The target is DUF7710 domain-containing protein, from Bacteroidota.

Target sequence: MTEVWVFHGAGGRFTSGVFSTQAQAEVFINRYRLTGILTKYPVDSSAYDWAIQEKLFTPTKPAHYEAGFIQRFTTASQEHYHYDPDDLG

Starting binder, a minibinder: DEIRVGNVIFRFENPELISREEKRKLVRFILFFVKIFISELGGKKPDRVEVIIEKVGNNFHANISVFYPGEVYSQFLLIPEKYLTKNIYKR

Structure prediction before any mutation:
Amino acid sequence: MTEVWVFHGAGGRFTSGVFSTQAQAEVFINRYRLTGILTKYPVDSSAYDWAIQEKLFTPTKPAHYEAGFIQRFTTASQEHYHYDPDDLG
Amino acid sequence: DEIRVGNVIFRFENPELISREEKRKLVRFILFFVKIFISELGGKKPDRVEVIIEKVGNNFHANISVFYPGEVYSQFLLIPEKYLTKNIYKR
């Protein structure tokens, strides 16, 4: 398994589901009409390392090498979808 | 130089590099991530959220800071320019 789909529901402090496929995650999301973000993550790769490996991010400042920055690094470059059953547009 | 949506304040570094349409799309895009970030922090309404955005190559760098009394929580969000035009919003 080289990737997983992670659903983080609005209002929840922690992830509420991890799924092997988008289709499996959507069964859960659609069944209960959930609001949140579903994101595909590579297994065994941090967002920071993955973004550098994919040439999406190049550290250019001393701060970019600091633990505080790295541990707070996130990216919207990984395939993801925003679910909001009340969104009409 | 600022865009305000409720208690969320967007500031753009080198704003001349970012079109009005790009700014509007960034605001919509980032607001959903802010909602999720606040959820991860426990869901209490913060005093304010500050988002500092810079265009860097084909990406946007967003520094999101959520302010509570006596505490600040920050997140860096790398946003590919192409995601502003993708159909990622689902009902």
């Amino acid at each position: 398994m080289t990737e997983v789909w992670v659903f983080h529901g609005a209002g929840g402090r922690f992830t509420s589901g991890v799924f092997s496929t988008q289709a499996q995650a959507e069964v859960f999301i659609n069944r209960y009409r959930l609001t949140g973000i579903l994101t595909k993550y590579p297994v065994d790769s941090s967002a920071y390392d993955w973004a550098i490996q994919e040439k999406l991010f190049t550290p250019t400042k001393p701060a970019h090498y600091e633990a505080g920055f790295i541990q707070r690094f996130t990216t919207a470059s990984q395939e993801h979808y925003h679910y909001d059953p009340d969104d009409l547009g | 130089d600022e865009i305000r949506v409720g208690n969320v304040i967007f500031r753009f570094e080198n704003p001349e590099l970012i079109s009005r349409e790009e700014k509007r799309k960034l605001v919509r895009f980032i607001l959903f991530f802010v909602k999720i970030f606040i959820s991860e922090l426990g869901g209490k309404k913060p005093d304010r959220v500050e988002v500092i955005i810079e265009k860097v190559g084909n990406n946007f760098h967003a520094n999101i800071s959520v302010f509570y009394p006596g505490e600040v929580y920050s997140q860096f969000l790398l946003i590919p320019e192409k995601y502003l035009t993708k159909n990622i919003y689902k009902r």

Every structure and every binding outcome described here is computed by a prediction model, not measured in a laboratory.

Would replacing Gln75 to Phe and Tyr89 to Ala make the binder better? In the starting design, Gln75 lies on the fifth strand against the target's Thr74, and Tyr89 sits in the C-terminal loop against the target's His82.

Result: Probably not; it looks far worse. Neither new side chain settles into a reliable modelled position, so the contacts can't say which one does the harm. One likely factor is that alanine is too small to replace tyrosine's broad aromatic contact with His82. Neither replacement is carried forward.

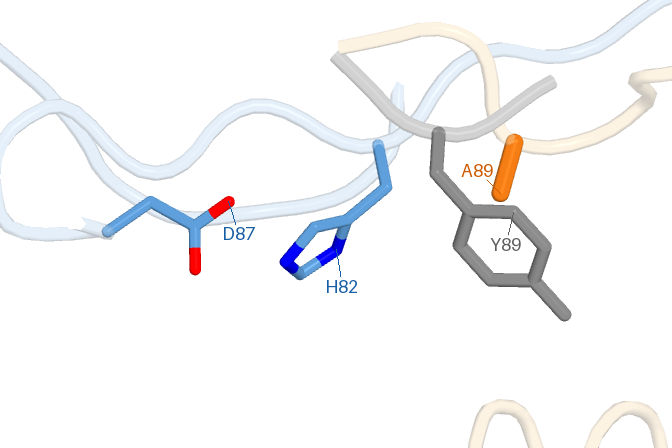
Close-up of Tyr89 to Ala, with the old side chain in gray, the new one in orange, and the target's His82 and Asp87 in blue. Only one of the repeated predictions is pictured each time, with dashes for its possible hydrogen bonds; the text counts only contacts that most of the models share.

Quick sanity check on Phe32 to Val with Phe76 to His: gain, loss, or wash? Phe32, on the first helix, packs against the target's Gly36, Ile37 and His82. Phe76, on the fifth strand, reaches the target's Phe57, Phe69 and Phe73, while its backbone pairs with Arg72 and Thr74.

Result: Loss, by prediction. Again the new side chains have no dependable placement. Both replacements give up a large hydrophobic group, which probably costs packing, but the step can't divide the blame. The starting design remains the running best.

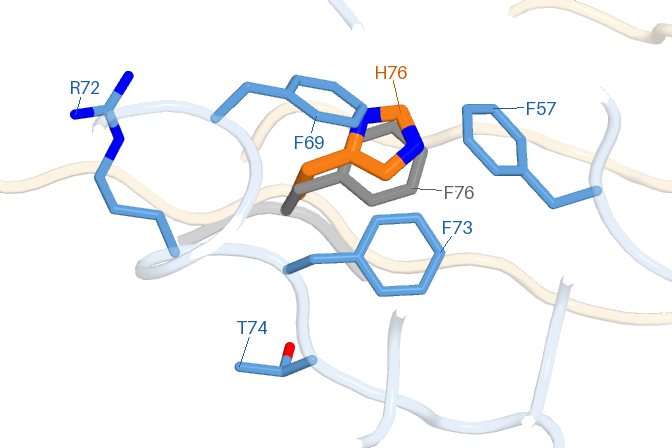
Close-up of Phe76 to His, with the target's Phe57, Phe69, Arg72, Phe73 and Thr74.

Would you keep the variant with Phe33 to His and Glu40 to Gln, or drop it? Both positions are on the first helix: Phe33 packs on the target's Ile37 and His82, and Glu40 on the target's His8.

Result: Keep it; binding is predicted to improve. His33 still packs on Ile37 and now hydrogen-bonds to His82, while Gln40 stays against His8 without glutamate's negative charge. A polar partner for His82 may be part of the gain, though the two replacements arrive together and neither earns the credit alone. Both are carried forward.

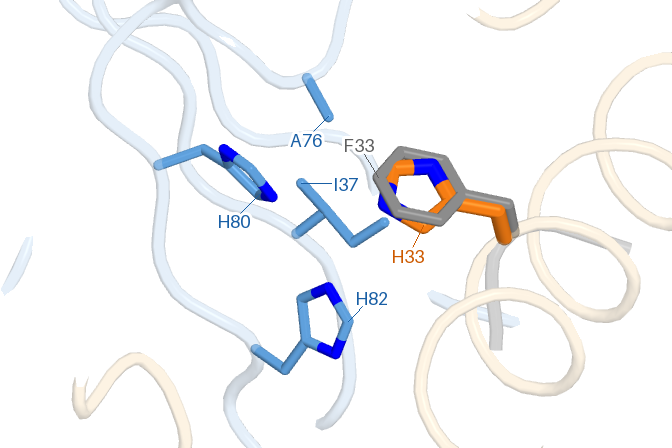
Close-up of Phe33 to His, with the target's Ile37, Ala76, His80 and His82.

May I ask you to tell me whether the variant with Phe76 to Leu and Ile88 to Val binds the target less or more avidly than the running best? Phe76 is the strand residue among the target's phenylalanines; Ile88, in the C-terminal loop, packs on the target's Tyr81 and His82.

Result: Less avidly, the model expects. Leu76 keeps only Phe69, and the backbone bonds to Arg72 and Thr74 disappear. Val88 keeps its backbone pairing with His82 but loses its side-chain packing. Both new side chains are smaller, which likely leaves contact surface unfilled, though the shares can't be separated. The running best stands.

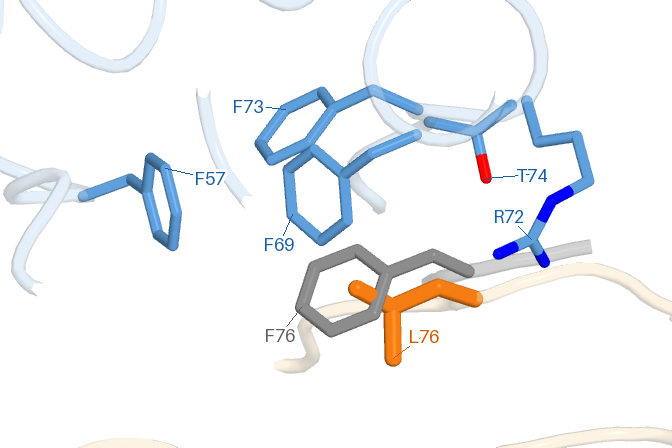
Close-up of Phe76 to Leu, with the target's Phe57, Phe69, Arg72, Phe73 and Thr74.

Does Ser39 to Tyr sacrifice binding strength? Ser39 is on the first helix, where its side chain hydrogen-bonds to the backbone of the target's Gly11 and rests against that glycine.

Result: Yes, some predicted strength is sacrificed. Tyr39 touches both Ala10 and Gly11 but no longer makes the hydrogen bond. The extra contact apparently doesn't repay that loss; a small polar side chain seems to suit this glycine-rich loop better than a bulky ring. Ser39 stays.

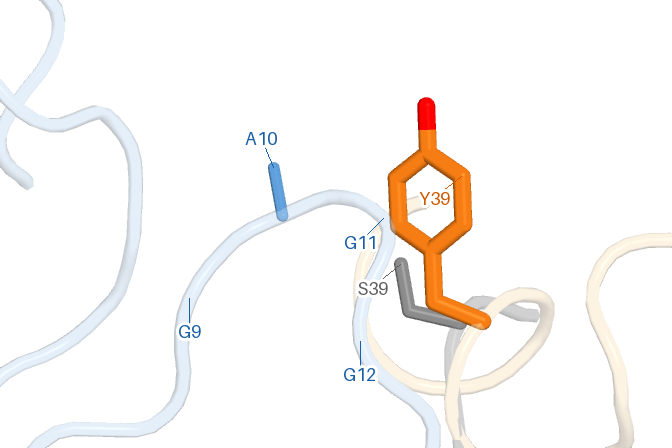
Close-up of Ser39 to Tyr, with the target's Gly9, Ala10, Gly11 and Gly12.

Before I put Ile36 to Trp on the order sheet, tell me: does it hurt binding to the target? Ile36 is on the first helix, packed against the target's His8, Ala10 and Ile37.

Result: Yes, predicted binding suffers. Trp36 keeps all three contacts and adds Gly36, yet the binder loses others nearby: Arg28's salt bridge with Asp87, Phe29's packing on His82 and Phe32's on Thr35. The larger ring system probably disturbs its neighbors' fit. Ile36 stays.

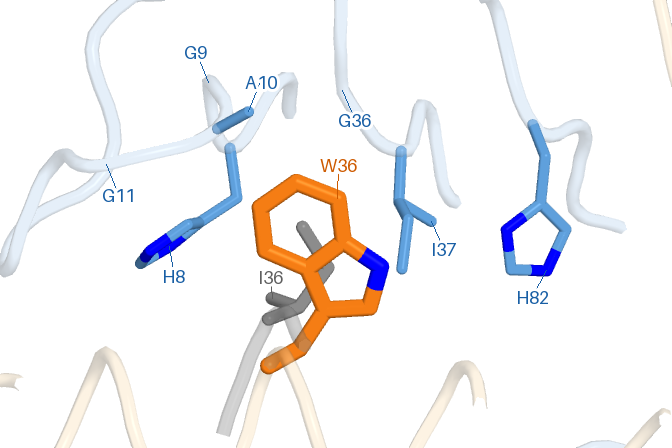
Close-up of Ile36 to Trp, with the target's His8, Gly9, Ala10, Gly36, Ile37 and His82 among the residues drawn.

Would Phe76 to Met make the binder better? This time the strand position is changed alone, with the target's Phe57, Phe69 and Phe73 around it.

Result: Probably not; it looks worse. Met76 holds on to Phe73 and to backbone bonding with Thr74, but it loses Phe57, Phe69 and the backbone link to Arg72. Methionine is hydrophobic but not aromatic, so hydrophobicity alone seems insufficient here. Phe76 stays.

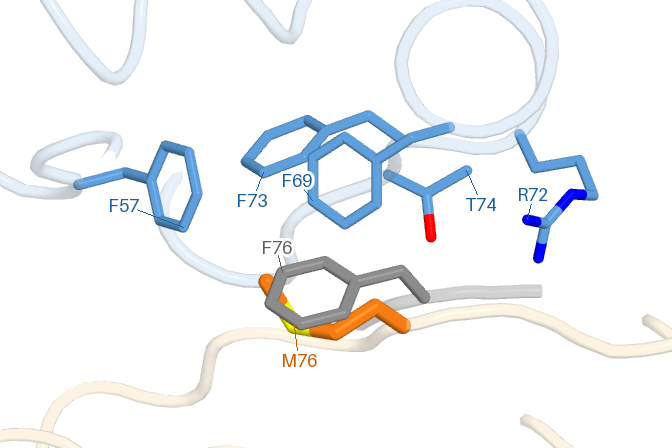
Close-up of Phe76 to Met, with the target's Phe57, Phe69, Arg72, Phe73 and Thr74.

Quick sanity check on Pro80 to Asn: gain, loss, or wash? Pro80 is at the end of the fifth strand, packing on the target's Ser77.

Result: Gain, by prediction. Asn80 exchanges that packing for a hydrogen bond from its own backbone to Ser77. Proline's ring restricts backbone hydrogen bonding and asparagine has no such limit, which may help. Elsewhere, Tyr83 loses its hydrogen bonds to His80 but packs on Ser77. Asn80 is carried forward.

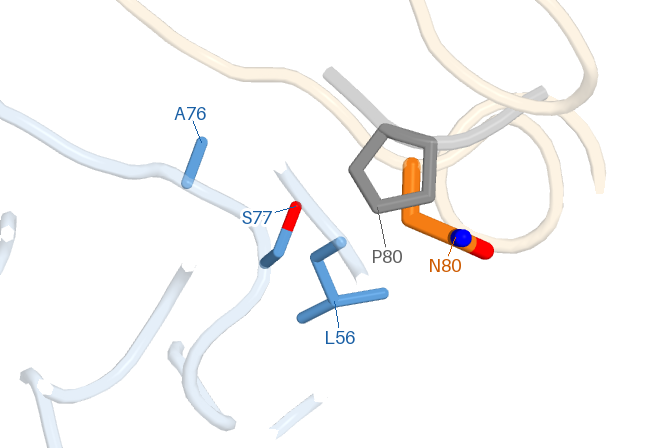
Close-up of Pro80 to Asn, with the target's Leu56, Ala76 and Ser77.

Would you keep the variant with Asp1 to Gly and Ser39 to Tyr, or drop it? Asp1, at the binder's loose N-terminus, has no steady contact with the target; Ser39 still bonds to the backbone of the target's Gly11.

Result: Drop it; binding is predicted to suffer. Gly1 gains no steady contact either. Tyr39 again gives up the hydrogen bond while touching Ala10 and Gly11, and Phe32 loses its packing on Thr35 and Asp84. Losing the polar link is a plausible cause, but the pair can't settle it. Neither replacement is carried forward.

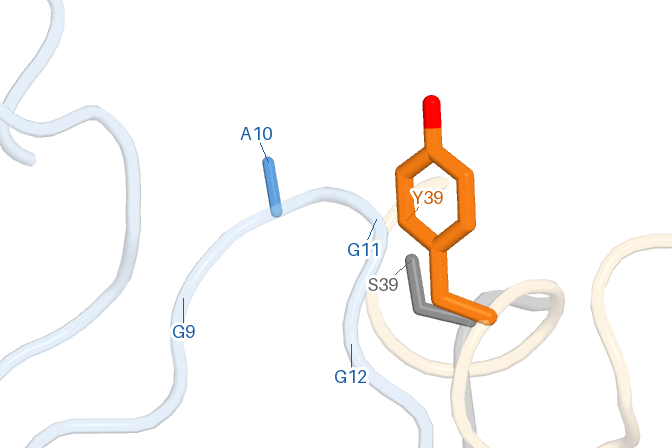
Close-up of Ser39 to Tyr, made alongside Asp1 to Gly, with the target's Gly9, Ala10, Gly11 and Gly12.

May I ask you to tell me whether the variant with Ser39 to Tyr alone binds the target less or more avidly than the running best? The surroundings now include Asn80, and Ser39 has the same bond to Gly11.

Result: Less avidly, by prediction. The local exchange repeats: contact with Ala10 is gained, and the hydrogen bond to Gly11's backbone is lost. Phe32 also gives up Asp84, and Leu78 gives up Phe57. With nothing else changed, the decline belongs to tyrosine, probably because it is too large for this spot. Ser39 stays.

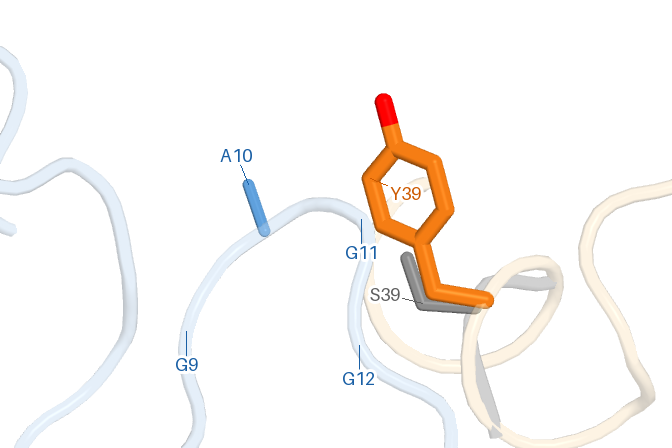
Close-up of Ser39 to Tyr as a lone replacement, with the target's Gly9, Ala10, Gly11 and Gly12.

Does combining Phe32 to Ser with Ser39 to Tyr sacrifice binding strength? In the running best, Phe32 packs on the target's Thr35, Gly36, Ile37, His82 and Asp84, one helix face shared with Ser39.

Result: Yes, predicted strength is sacrificed. Ser32 makes a hydrogen bond to His82 but abandons all that packing, and His33 loses its own bond to His82. A small polar side chain likely can't cover the surface phenylalanine covers, though Tyr39 is present too and shares the suspicion. Both original residues stay.

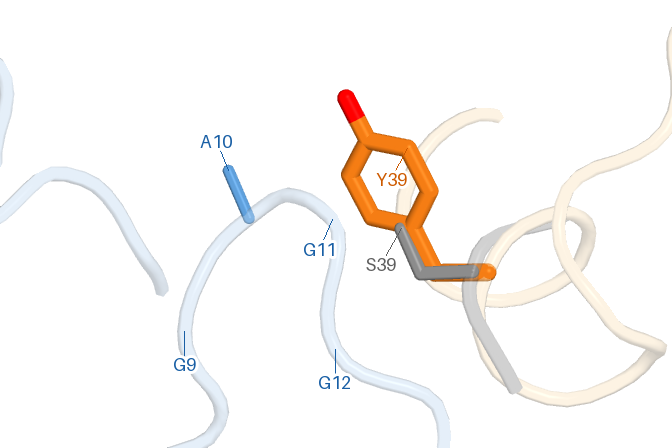
Close-up of Ser39 to Tyr, made alongside Phe32 to Ser, with the target's Gly9, Ala10, Gly11 and Gly12.

Before I put Gln40 to Phe on the order sheet, tell me: does it hurt binding to the target? Gln40 is the first-helix residue resting on the target's His8.

Result: Yes, binding is predicted to suffer. Phe40 still packs on His8, so the listed contacts don't explain the decline. Perhaps a large hydrophobic ring is less welcome than a polar side chain here. Gln40 stays.

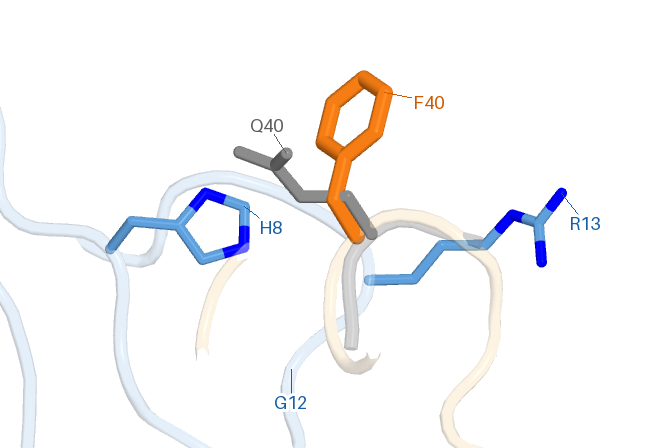
Close-up of Gln40 to Phe, with the target's His8, Gly12 and Arg13.

Would Gln40 to Lys with Asn80 to Pro make the binder better? The first puts a positive charge beside the target's His8; the second restores proline at the strand's end, near the target's Ser77.

Result: Probably not; it looks about unchanged. Lys40 still packs on His8. Pro80 packs on Ala76 and Ser77 but loses the backbone bond to Ser77. The two effects may be small or may offset each other, and this step can't tell which. The running best keeps Gln40 and Asn80.

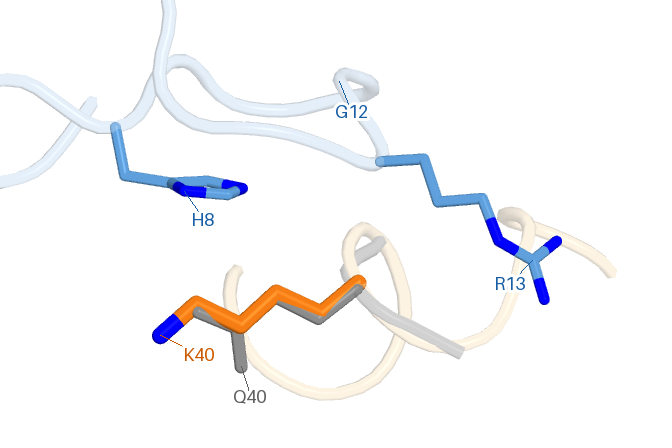
Close-up of Gln40 to Lys, with the target's His8, Gly12 and Arg13.

Quick sanity check on Arg20 to Glu with Tyr83 to Ile: gain, loss, or wash? Arg20 is on the first helix, without steady target contact. Tyr83, on the second helix, packs on the target's Ser77 and His80 and hydrogen-bonds to the backbone of Glu79.

Result: Gain, by prediction. Ile83 keeps only the packing on His80, and Glu20 still touches nothing steadily. Fewer contacts don't explain an improvement, and the credit can't be divided; at most, tyrosine's polar bond appears dispensable. Both replacements are carried forward.

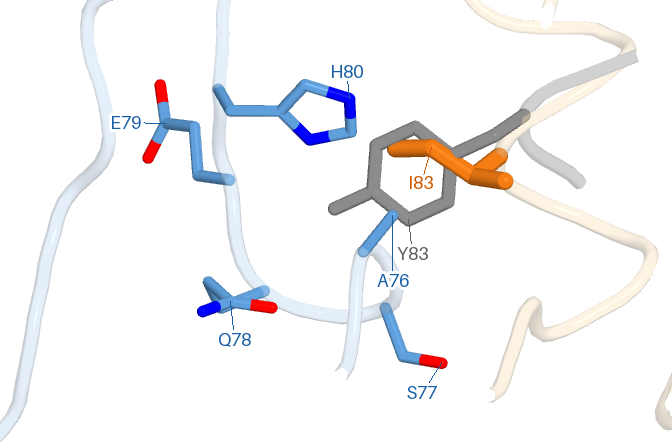
Close-up of Tyr83 to Ile, with the target's Ala76, Ser77, Gln78, Glu79 and His80.

Would you keep the Ser39 to Tyr variant or drop it, now that Glu20 and Ile83 are in place? Ser39 remains bonded to the backbone of the target's Gly11.

Result: Drop it; binding is predicted to be far worse. Tyr39 once more swaps the hydrogen bond for contact with Ala10 and Gly11. Phe32 loses Thr35 and Asp84, and Ile36 loses Ala10. The bulky ring probably upsets the helix's fit as well as removing the polar link. Ser39 stays.

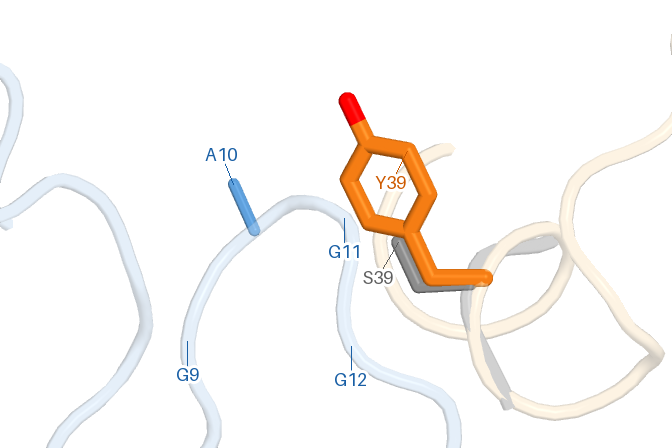
Close-up of Ser39 to Tyr in the background with Glu20 and Ile83, with the target's Gly9, Ala10, Gly11 and Gly12.

May I ask you to tell me whether the Phe29 to Leu variant binds the target less or more avidly than the running best? Phe29, on the first helix, packs on the target's Ala76, His80 and His82.

Result: More avidly, the model predicts. Leu29 makes only faint contact with those three residues, so its own packing doesn't explain the gain. Nearby, His33 picks up Ala76 and Ile83 picks up Ser77; the smaller side chain may leave its neighbors more room. Leu29 is carried forward.

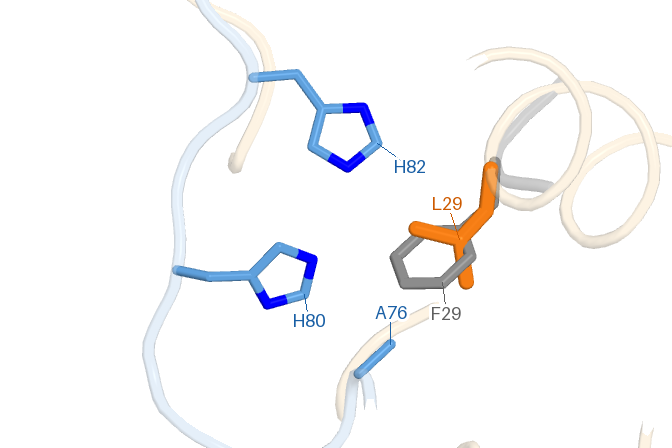
Close-up of Phe29 to Leu, with the target's Ala76, His80 and His82.

That variant is the overall best, and it is predicted to bind far better than the starting design. It combines Glu20, Leu29, His33, Gln40, Asn80 and Ile83.

Final binder: DEIRVGNVIFRFENPELISEEEKRKLVRLILFHVKIFISQLGGKKPDRVEVIIEKVGNNFHANISVFYPGEVYSQFLLINEKILTKNIYKR

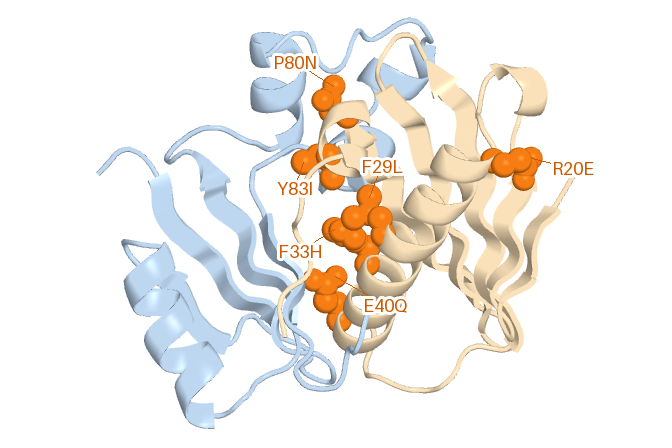
The whole final complex, with the target in pale blue, the binder in pale orange, and side chains that differ from the start as orange spheres.

What, then, does this target want from a binder? The predictions favor an aromatic anchor at Phe76, among the target's Phe57, Phe69 and Phe73. Methionine alone is worse there, and leucine and histidine fail in company. They favor a small polar side chain at position 39, facing Gly11: tyrosine loses whether alone or paired. Position 36 prefers isoleucine to tryptophan.

Phe32 looks worth keeping as a broad hydrophobic contact, though valine and serine were both tried only alongside other replacements. Tyr89 and Ile88 deserve similar, more tentative respect. At position 40, beside His8, glutamine is favored over phenylalanine, while lysine remains unresolved. Histidine at 33, asparagine at 80 and isoleucine at 83 all belong to the best design, but only asparagine's gain was seen in isolation, and a later return to proline, paired with Lys40, changed little.

Leucine at 29 adds a caution: a larger side chain with more contact isn't always predicted to bind better. Avoid crowding the first helix, and avoid trading away the aromatic anchor on the strand.